User: The target is a methylated-DNA-protein-cysteine methyltransferase-related protein from an unclassified Marinomonas: MSNQAMEQFKLVLFTQLHHIPKGELITYGGLAKRSGQANYARQVGRILKMLPKDTELPWFRVVKSNYEIAFEQDSDAYIRQKTLLEAEGWLIKGQKIKKA

The starting minibinder has 79 residues: SEFRREVRAFLRRNMRHMSEESRRDVERALRDPEARRRLDEIVAFYYRAYTEGGILFSVLVSALKYEAFMLSLEIEARQ

Backbone model:
């Protein structure tokens, strides 16, 4: 993918991510599809992992296709995602995300 | 050029919407000649997307923070 095409993909991705509402989840694959590149689920994961900590984009609403947190439980990313999801009313047990 | 000055001014105006950490990422990229050139190109893309394409301000700021962070990491990796 060219640099210009990758920049355009990221722009569409961030726009789609911005619009995921509070209390809803999307999978990495679902977000990739909505962003125009259905086969880019892993690329979406890499981009979201690198969002800076002060981001206002709701990266934490993006989950694995089995509706689990993708990060290891001892990682900062896991702790941050769990905290943010709990604040939106989700119940987190290990990797699993359940409606409370 | 006048366009390059406009693009740089646009970046600096939007830095006030960033945390101290994100602002430091931008300043680090601006101090490194290679990263600075790339940042100018990236910001020009988002400047046009915002001013001509009408993308959301929150998307713009989030994208700029992301790009500055990535450049900052690349500089650190070279040292």
């Amino acid at each position: 993918m060219s640099n210009q095409a990758m920049e355009q993909f990221k722009l569409v991705l961030f726009t789609q991510l911005h619009h995921i509402p509070k209390g809803e989840l999307i999978t990495y694959g679902g977000l990739a599809k909505r962003s125009g590149q259905a086969n880019y689920a892993r690329q979406v994961g890499r981009i979201l992992k690198m969002l800076p900590k002060d981001t206002e984009l709701p990266w934490f609403r993006v989950v694995k296709s089995n509706y689990e947190i993708a990060f290891e439980q001892d990682s900062d990313a896991y702790i941050r995602q769990k905290t943010l999801l709990e604040a939106e009313g989700w119940l987190i047990k290990g990797q699993k995300i359940k409606k409370a | 050029s006048e366009f390059r000055r406009e693009v740089r001014a646009f970046l600096r105006r939007n830095m006030r919407h960033m945390s101290e950490e994100s602002r430091r990422d931008v300043e680090r990229a601006l101090r490194d000649p290679e990263a600075r050139r790339r940042l100018d190109e990236i910001v020009a893309f988002y400047y046009r997307a915002y001013t001509e394409g009408g993308i959301l301000f929150s998307v713009l700021v989030s994208a700029l923070k992301y790009e500055a962070f990535m450049l900052s990491l690349e500089i650190e990796a070279r040292q």

Where do they meet?

Advisor: Binder helix 4 lies across the target's F14, H18, I47, M50, L51 and L57. Binder helix 3 reaches target E7 and L11, while binder S19, S22 and K65 engage D54 in a target loop. All structures and binding effects here are calculated, and only experiments could confirm them.

User: What do M18I and L56F do?

Advisor: Predicted affinity is much lower, so the starting design remains the template. Binder loop position 18 only grazes target D54 either way. In another loop, F56 keeps leucine's contact with target H18 and adds H19. The ring may be too bulky here, though the changes are not separated.

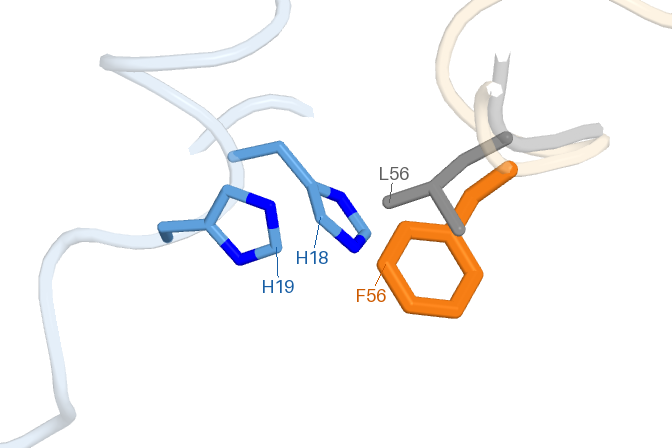
L56F beside target H18 and H19, with the old side chain gray, the new one orange and the target blue. Throughout, dashed lines are the polar contacts of just the one model drawn; some don't hold up in repeat predictions, and the text doesn't count them.

User: And L56P with Y66F?

Advisor: Predicted binding is improved, and this variant becomes the template. P56 still touches target H18 and may stiffen its loop. On helix 4, F66 keeps tyrosine's contacts with target F14, I47, M50 and L51 and adds K10; shedding the hydroxyl plausibly suits this greasy pocket. Binder S62 also gains a hydrogen bond to target T55. Either change could be responsible.

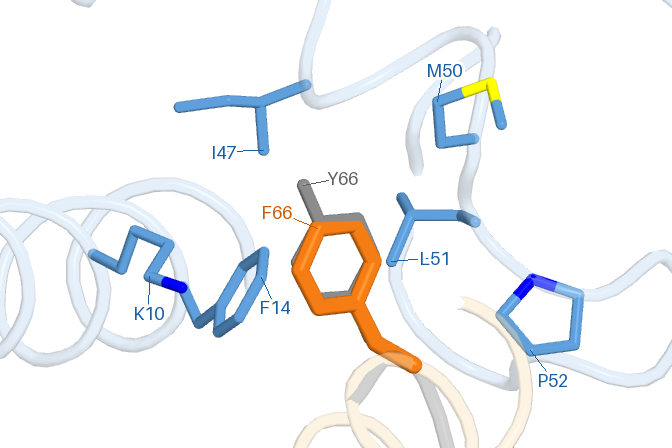
Y66F among target K10, F14, I47, M50 and L51.

User: What about Y46M and F66L?

Advisor: The pair is predicted to bind more weakly. On helix 3, M46 gives up tyrosine's contact with target L11 and just brushes E7. L66 no longer reaches target K10 or I47, suggesting that it underfills the pocket.

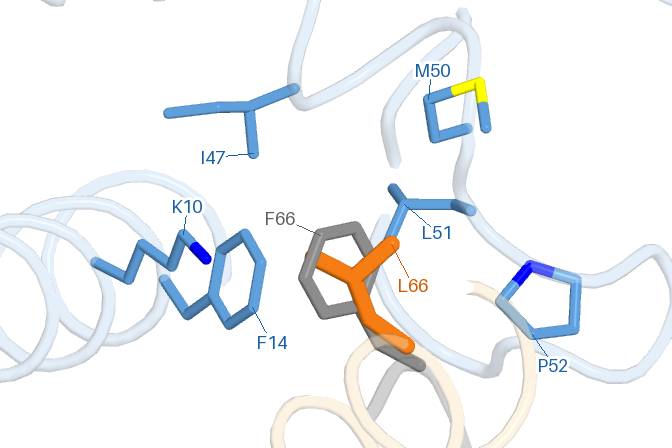
F66L with target K10, F14, I47, M50 and L51.

User: How do S19K and P56Y fare?

Advisor: The calculation strongly disfavors them. Binder loop residue S19 hydrogen-bonds to target D54 through both side chain and backbone; lysine only touches it, despite their opposite charges. Y56 adds target H19 to the H18 contact, as phenylalanine does, again without evident benefit.

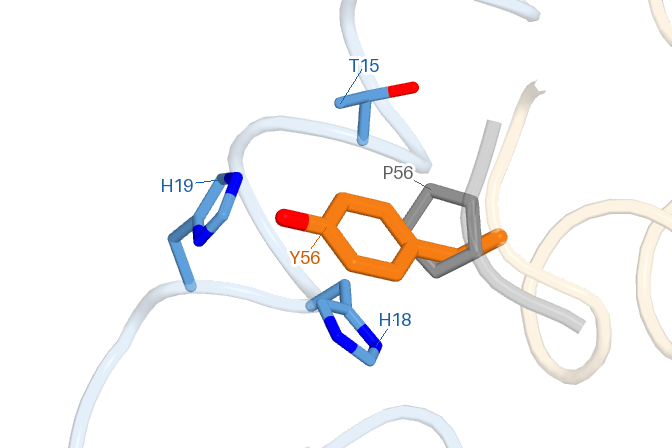
P56Y near target T15, H18 and H19.

User: S22M with A63V?

Advisor: Predicted binding is sharply reduced. On helix 2, S22 skims target P52 and D54, whereas methionine has no lasting contact. V63 on helix 4 meets target F14 as alanine does, but its branching may crowd the fit. Binder F45 loses target L11, and the S62 bond to target T55 disappears.

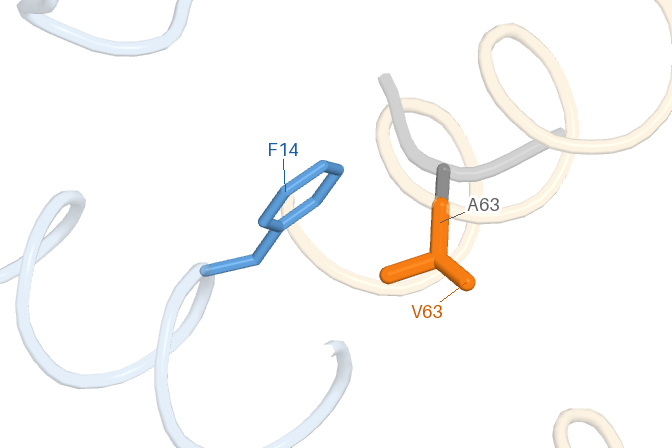
A63V against target F14.

User: What happens with S58W and V59Q?

Advisor: Predicted affinity is far lower, and no reliable bound arrangement emerges. In the template, these helix 4 residues supply a hydrogen bond to target H18 and nonpolar contact with F14 and H18. Added bulk and polarity could spoil both, but that is conjecture.

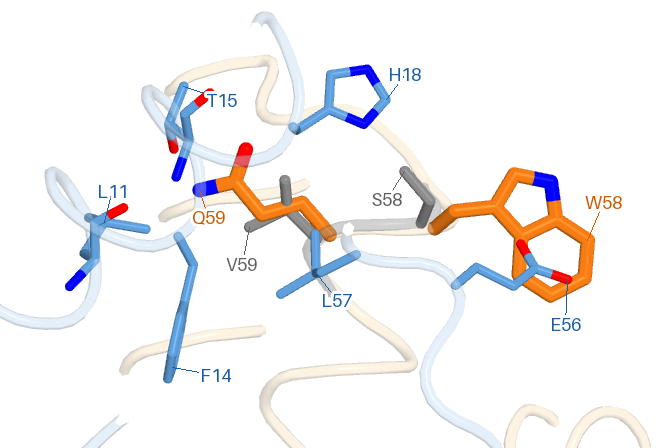
S58W and V59Q laid onto the template's pose, near target F14, T15, H18 and L57.

User: And R4E, D25R and F69R?

Advisor: This variant is predicted to bind more tightly and is the new template. On helix 4, R69 keeps phenylalanine's contact with target M50 and adds hydrogen bonds to the backbone of M50 and L51, a natural role for arginine. Helix 2's R25 now grazes target P52, while position 4 on helix 1 stays off the interface. R69 is the likeliest contributor, though it is not isolated.

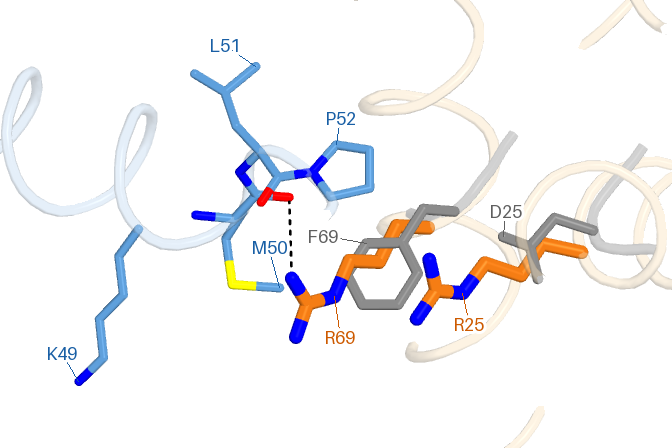
F69R and D25R near target K49, M50, L51 and P52.

User: What about F45L and A49Y?

Advisor: Predicted affinity is lower. On helix 3, L45 keeps phenylalanine's contact with target E7 but loses L11. Y49 touches L11 as alanine does, while binder I55 loses it, so the bulk seems poorly redistributed.

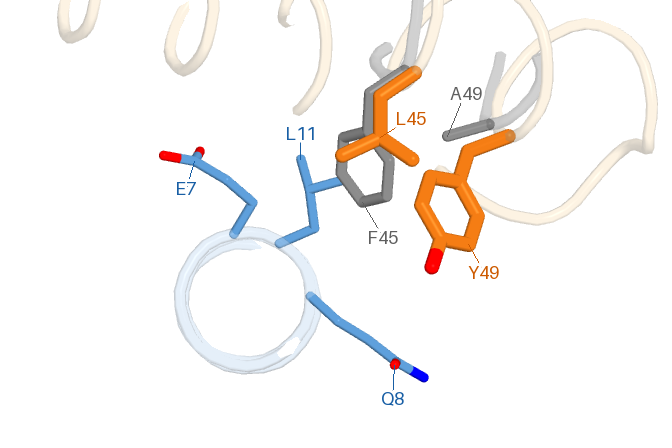
F45L and A49Y beside target E7, Q8 and L11.

User: R8E, R28A and R38K?

Advisor: Predicted binding is essentially unchanged, and the template stays. These positions, on helices 1, 2 and 3, make no stable target contact before or after.

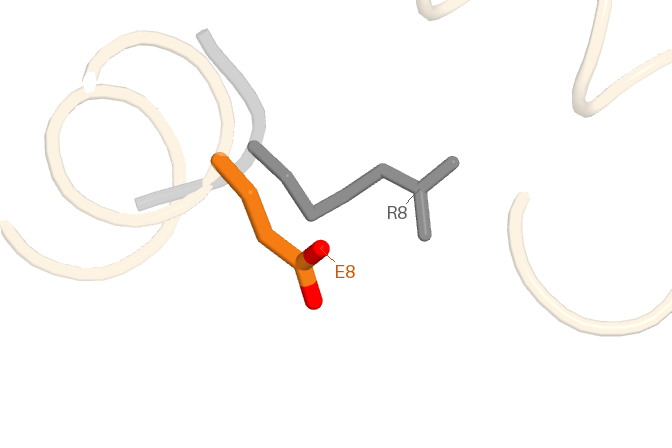
R8E, with no target residue near enough to draw.

User: How about S19N with K65V?

Advisor: They are predicted to bind much more weakly. N19 loses serine's hold on target D54. On helix 4, V65 still touches target P52 but cannot supply lysine's salt bridge and backbone hydrogen bond to D54. Binder S22 also lets go of D54, and a new bond from binder H17 apparently cannot compensate.

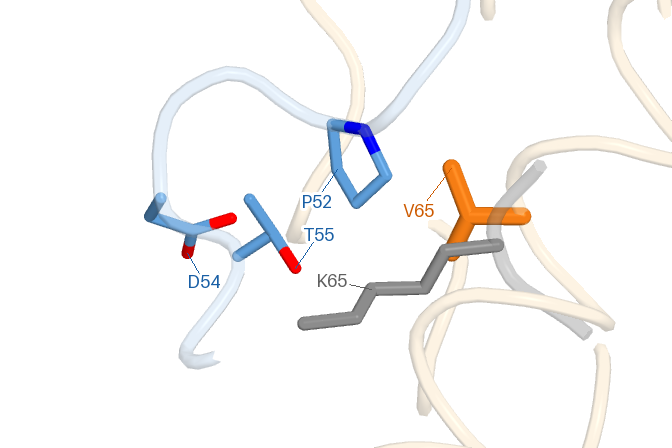
K65V near target P52, D54 and T55.

User: And M18K, Y46M and S62E?

Advisor: The calculation disfavors this variant. K18 loses methionine's faint touch on target D54, while M46 retains target L11. On helix 4, E62 keeps serine's contacts with target T55 and L57 and bonds to the E56 backbone, but brings two negative charges close. Binder S19 and S22 also lose bonds to D54, leaving the cause unclear.

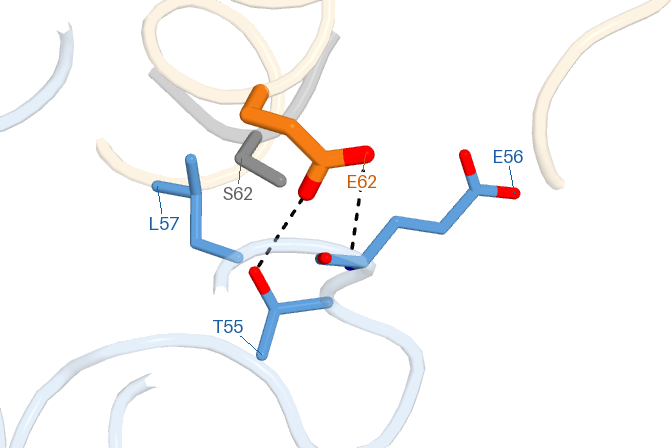
S62E beside target T55, E56 and L57.

User: What of R25K, F45L and K65I?

Advisor: Predicted binding is greatly reduced. K25 loses arginine's light touch on target P52, and L45 loses L11 and hardly reaches E7. I65 keeps only P52, and binder S19 releases target D54. Both replacements of K65 thus point to the value of a positive partner for D54.

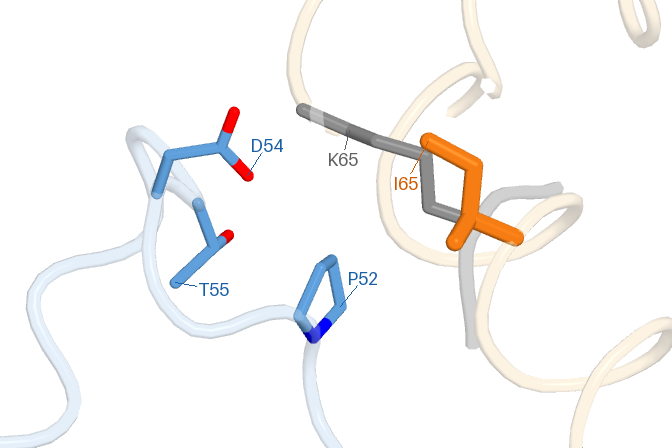
K65I near target P52, D54 and T55.

User: P56L with S58N?

Advisor: Predicted affinity is lower. The restored leucine touches target H18 as proline does, but N58 loses serine's hydrogen bond to it, merely skimming H18 and E56. The bond from binder S62 to target T55 goes too. Lost bonds or a looser loop could explain this.

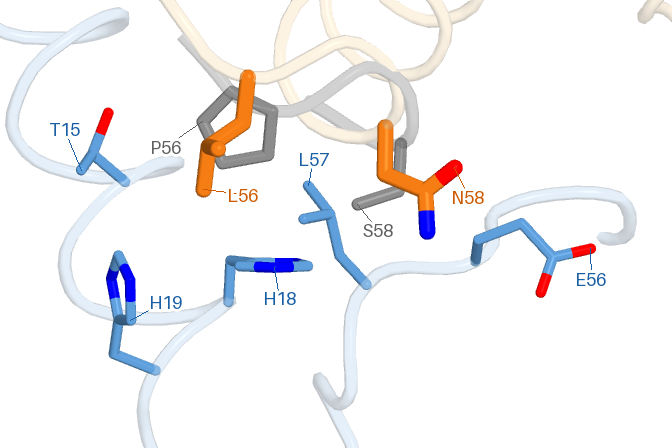
P56L and S58N near target H18, H19, E56 and L57.

User: What about S62Q, F66W and R69M?

Advisor: These are strongly disfavored by the calculation. Q62 adds a hydrogen bond to the target E56 backbone, and W66 keeps the pocket contacts while bonding to the I47 backbone. However, M69 trades arginine's bonds to target M50 and L51 for a touch on P52, and binder S19 and K65 sit less closely against D54. Those losses may outweigh the gains.

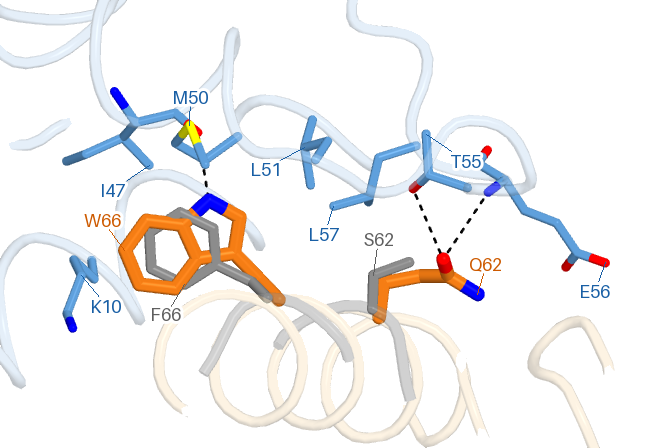
F66W and S62Q with target I47, M50, L51, T55 and E56.

User: And I55L with F66M?

Advisor: Predicted affinity is much lower. Binder loop residue 55 touches target L11 either way. M66 loses target I47, as leucine does, suggesting that the pocket prefers a ring. Binder S19 and S22 also lose bonds to target D54.

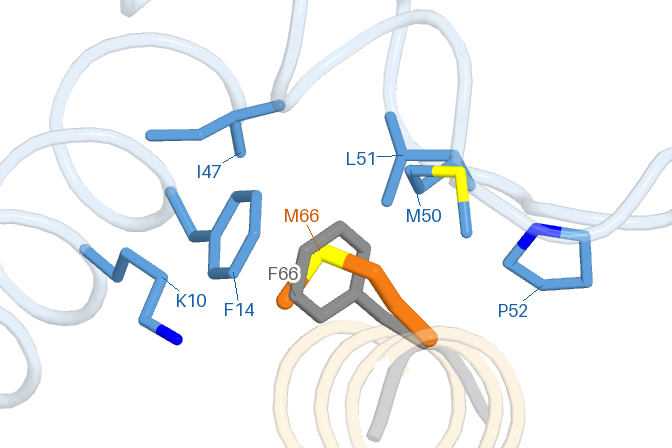
F66M among target K10, F14, I47, M50 and L51.

User: L30S, F45R and S62E?

Advisor: Predicted binding is about the same, so the template stands. Position 30 on helix 2 stays off the target. R45 loses target L11 but forms a salt bridge with E7, and E62 again bonds to the target E56 backbone despite the like charges. Binder P56 and S58 lose target H18, so gains and losses may cancel.

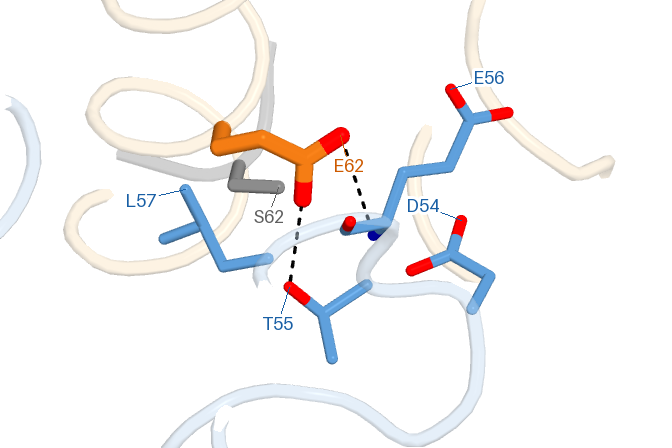
S62E with target D54, T55, E56 and L57.

User: How do S22Y and F66W do?

Advisor: Predicted binding is roughly unchanged, and neither is kept. Y22 swaps serine's bond to target D54 for contact with P52, and binder S19 loses D54 as well. W66 keeps the pocket contacts and again bonds to the target I47 backbone, possibly offsetting those losses.

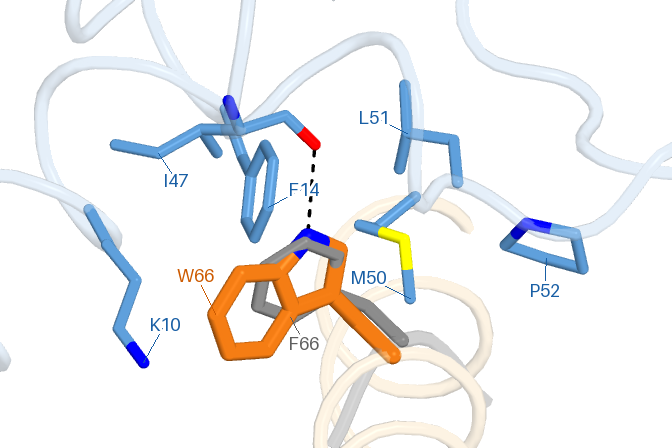
F66W among target K10, F14, I47, M50 and L51.

User: And S19Y with I42T?

Advisor: This pair is predicted to bind far more weakly. Y19 loses all of serine's contact with target D54, and binder S22 and K65 lose hydrogen bonds there too. On helix 3, T42 just brushes target E7, which isoleucine does not steadily contact. Disruption around D54 seems the likelier cause.

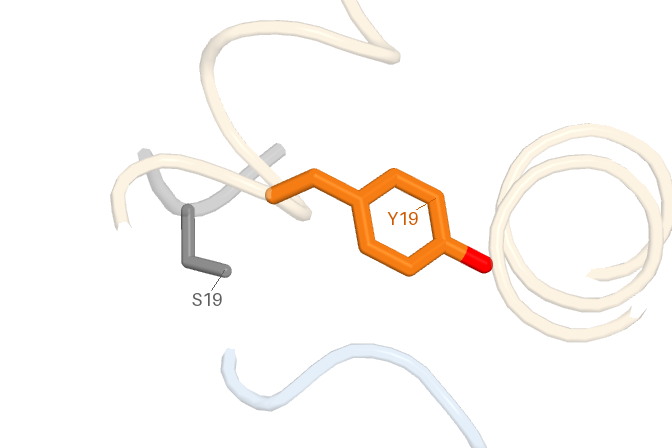
S19Y with the template laid onto the new pose, and no target residue near enough to draw.

User: Which design is best overall?

Advisor: The template carrying R4E, D25R, L56P, Y66F and F69R has a confidently modelled interface and much higher predicted affinity than the start: SEFEREVRAFLRRNMRHMSEESRRRVERALRDPEARRRLDEIVAFYYRAYTEGGIPFSVLVSALKFEARMLSLEIEARQ

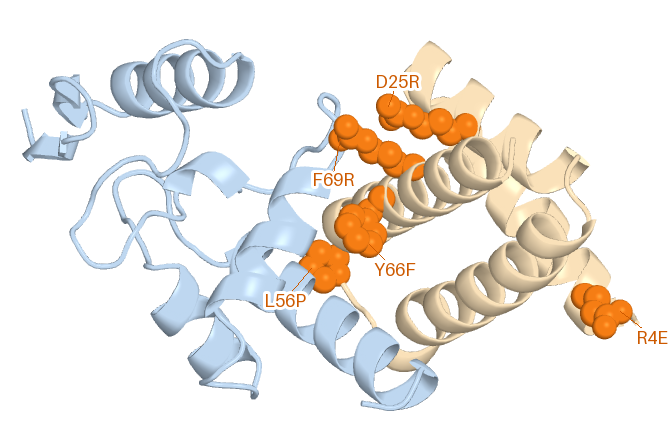
The final complex, with the target pale blue, the binder pale orange and changed side chains as orange spheres.

User: What does this target want from a binder?

Advisor: The predictions favor an aromatic at binder position 66, in the pocket around target F14, I47, M50 and L51: phenylalanine, with tryptophan sometimes tolerated. They favor S19 and K65 at target D54, supported by S22, and R69 bonding to the target M50 and L51 backbone. Compact P56, S58, V59 and A63 suit target H18 and F14, while F45, Y46, A49 and I55 cover target L11.

Variants are disfavored when they put rings at 56, larger residues at 19, 58, 59 or 63, branched nonpolar residues at 65, or leucine or methionine at 66. Since the changes come in groups, each preference is an inference.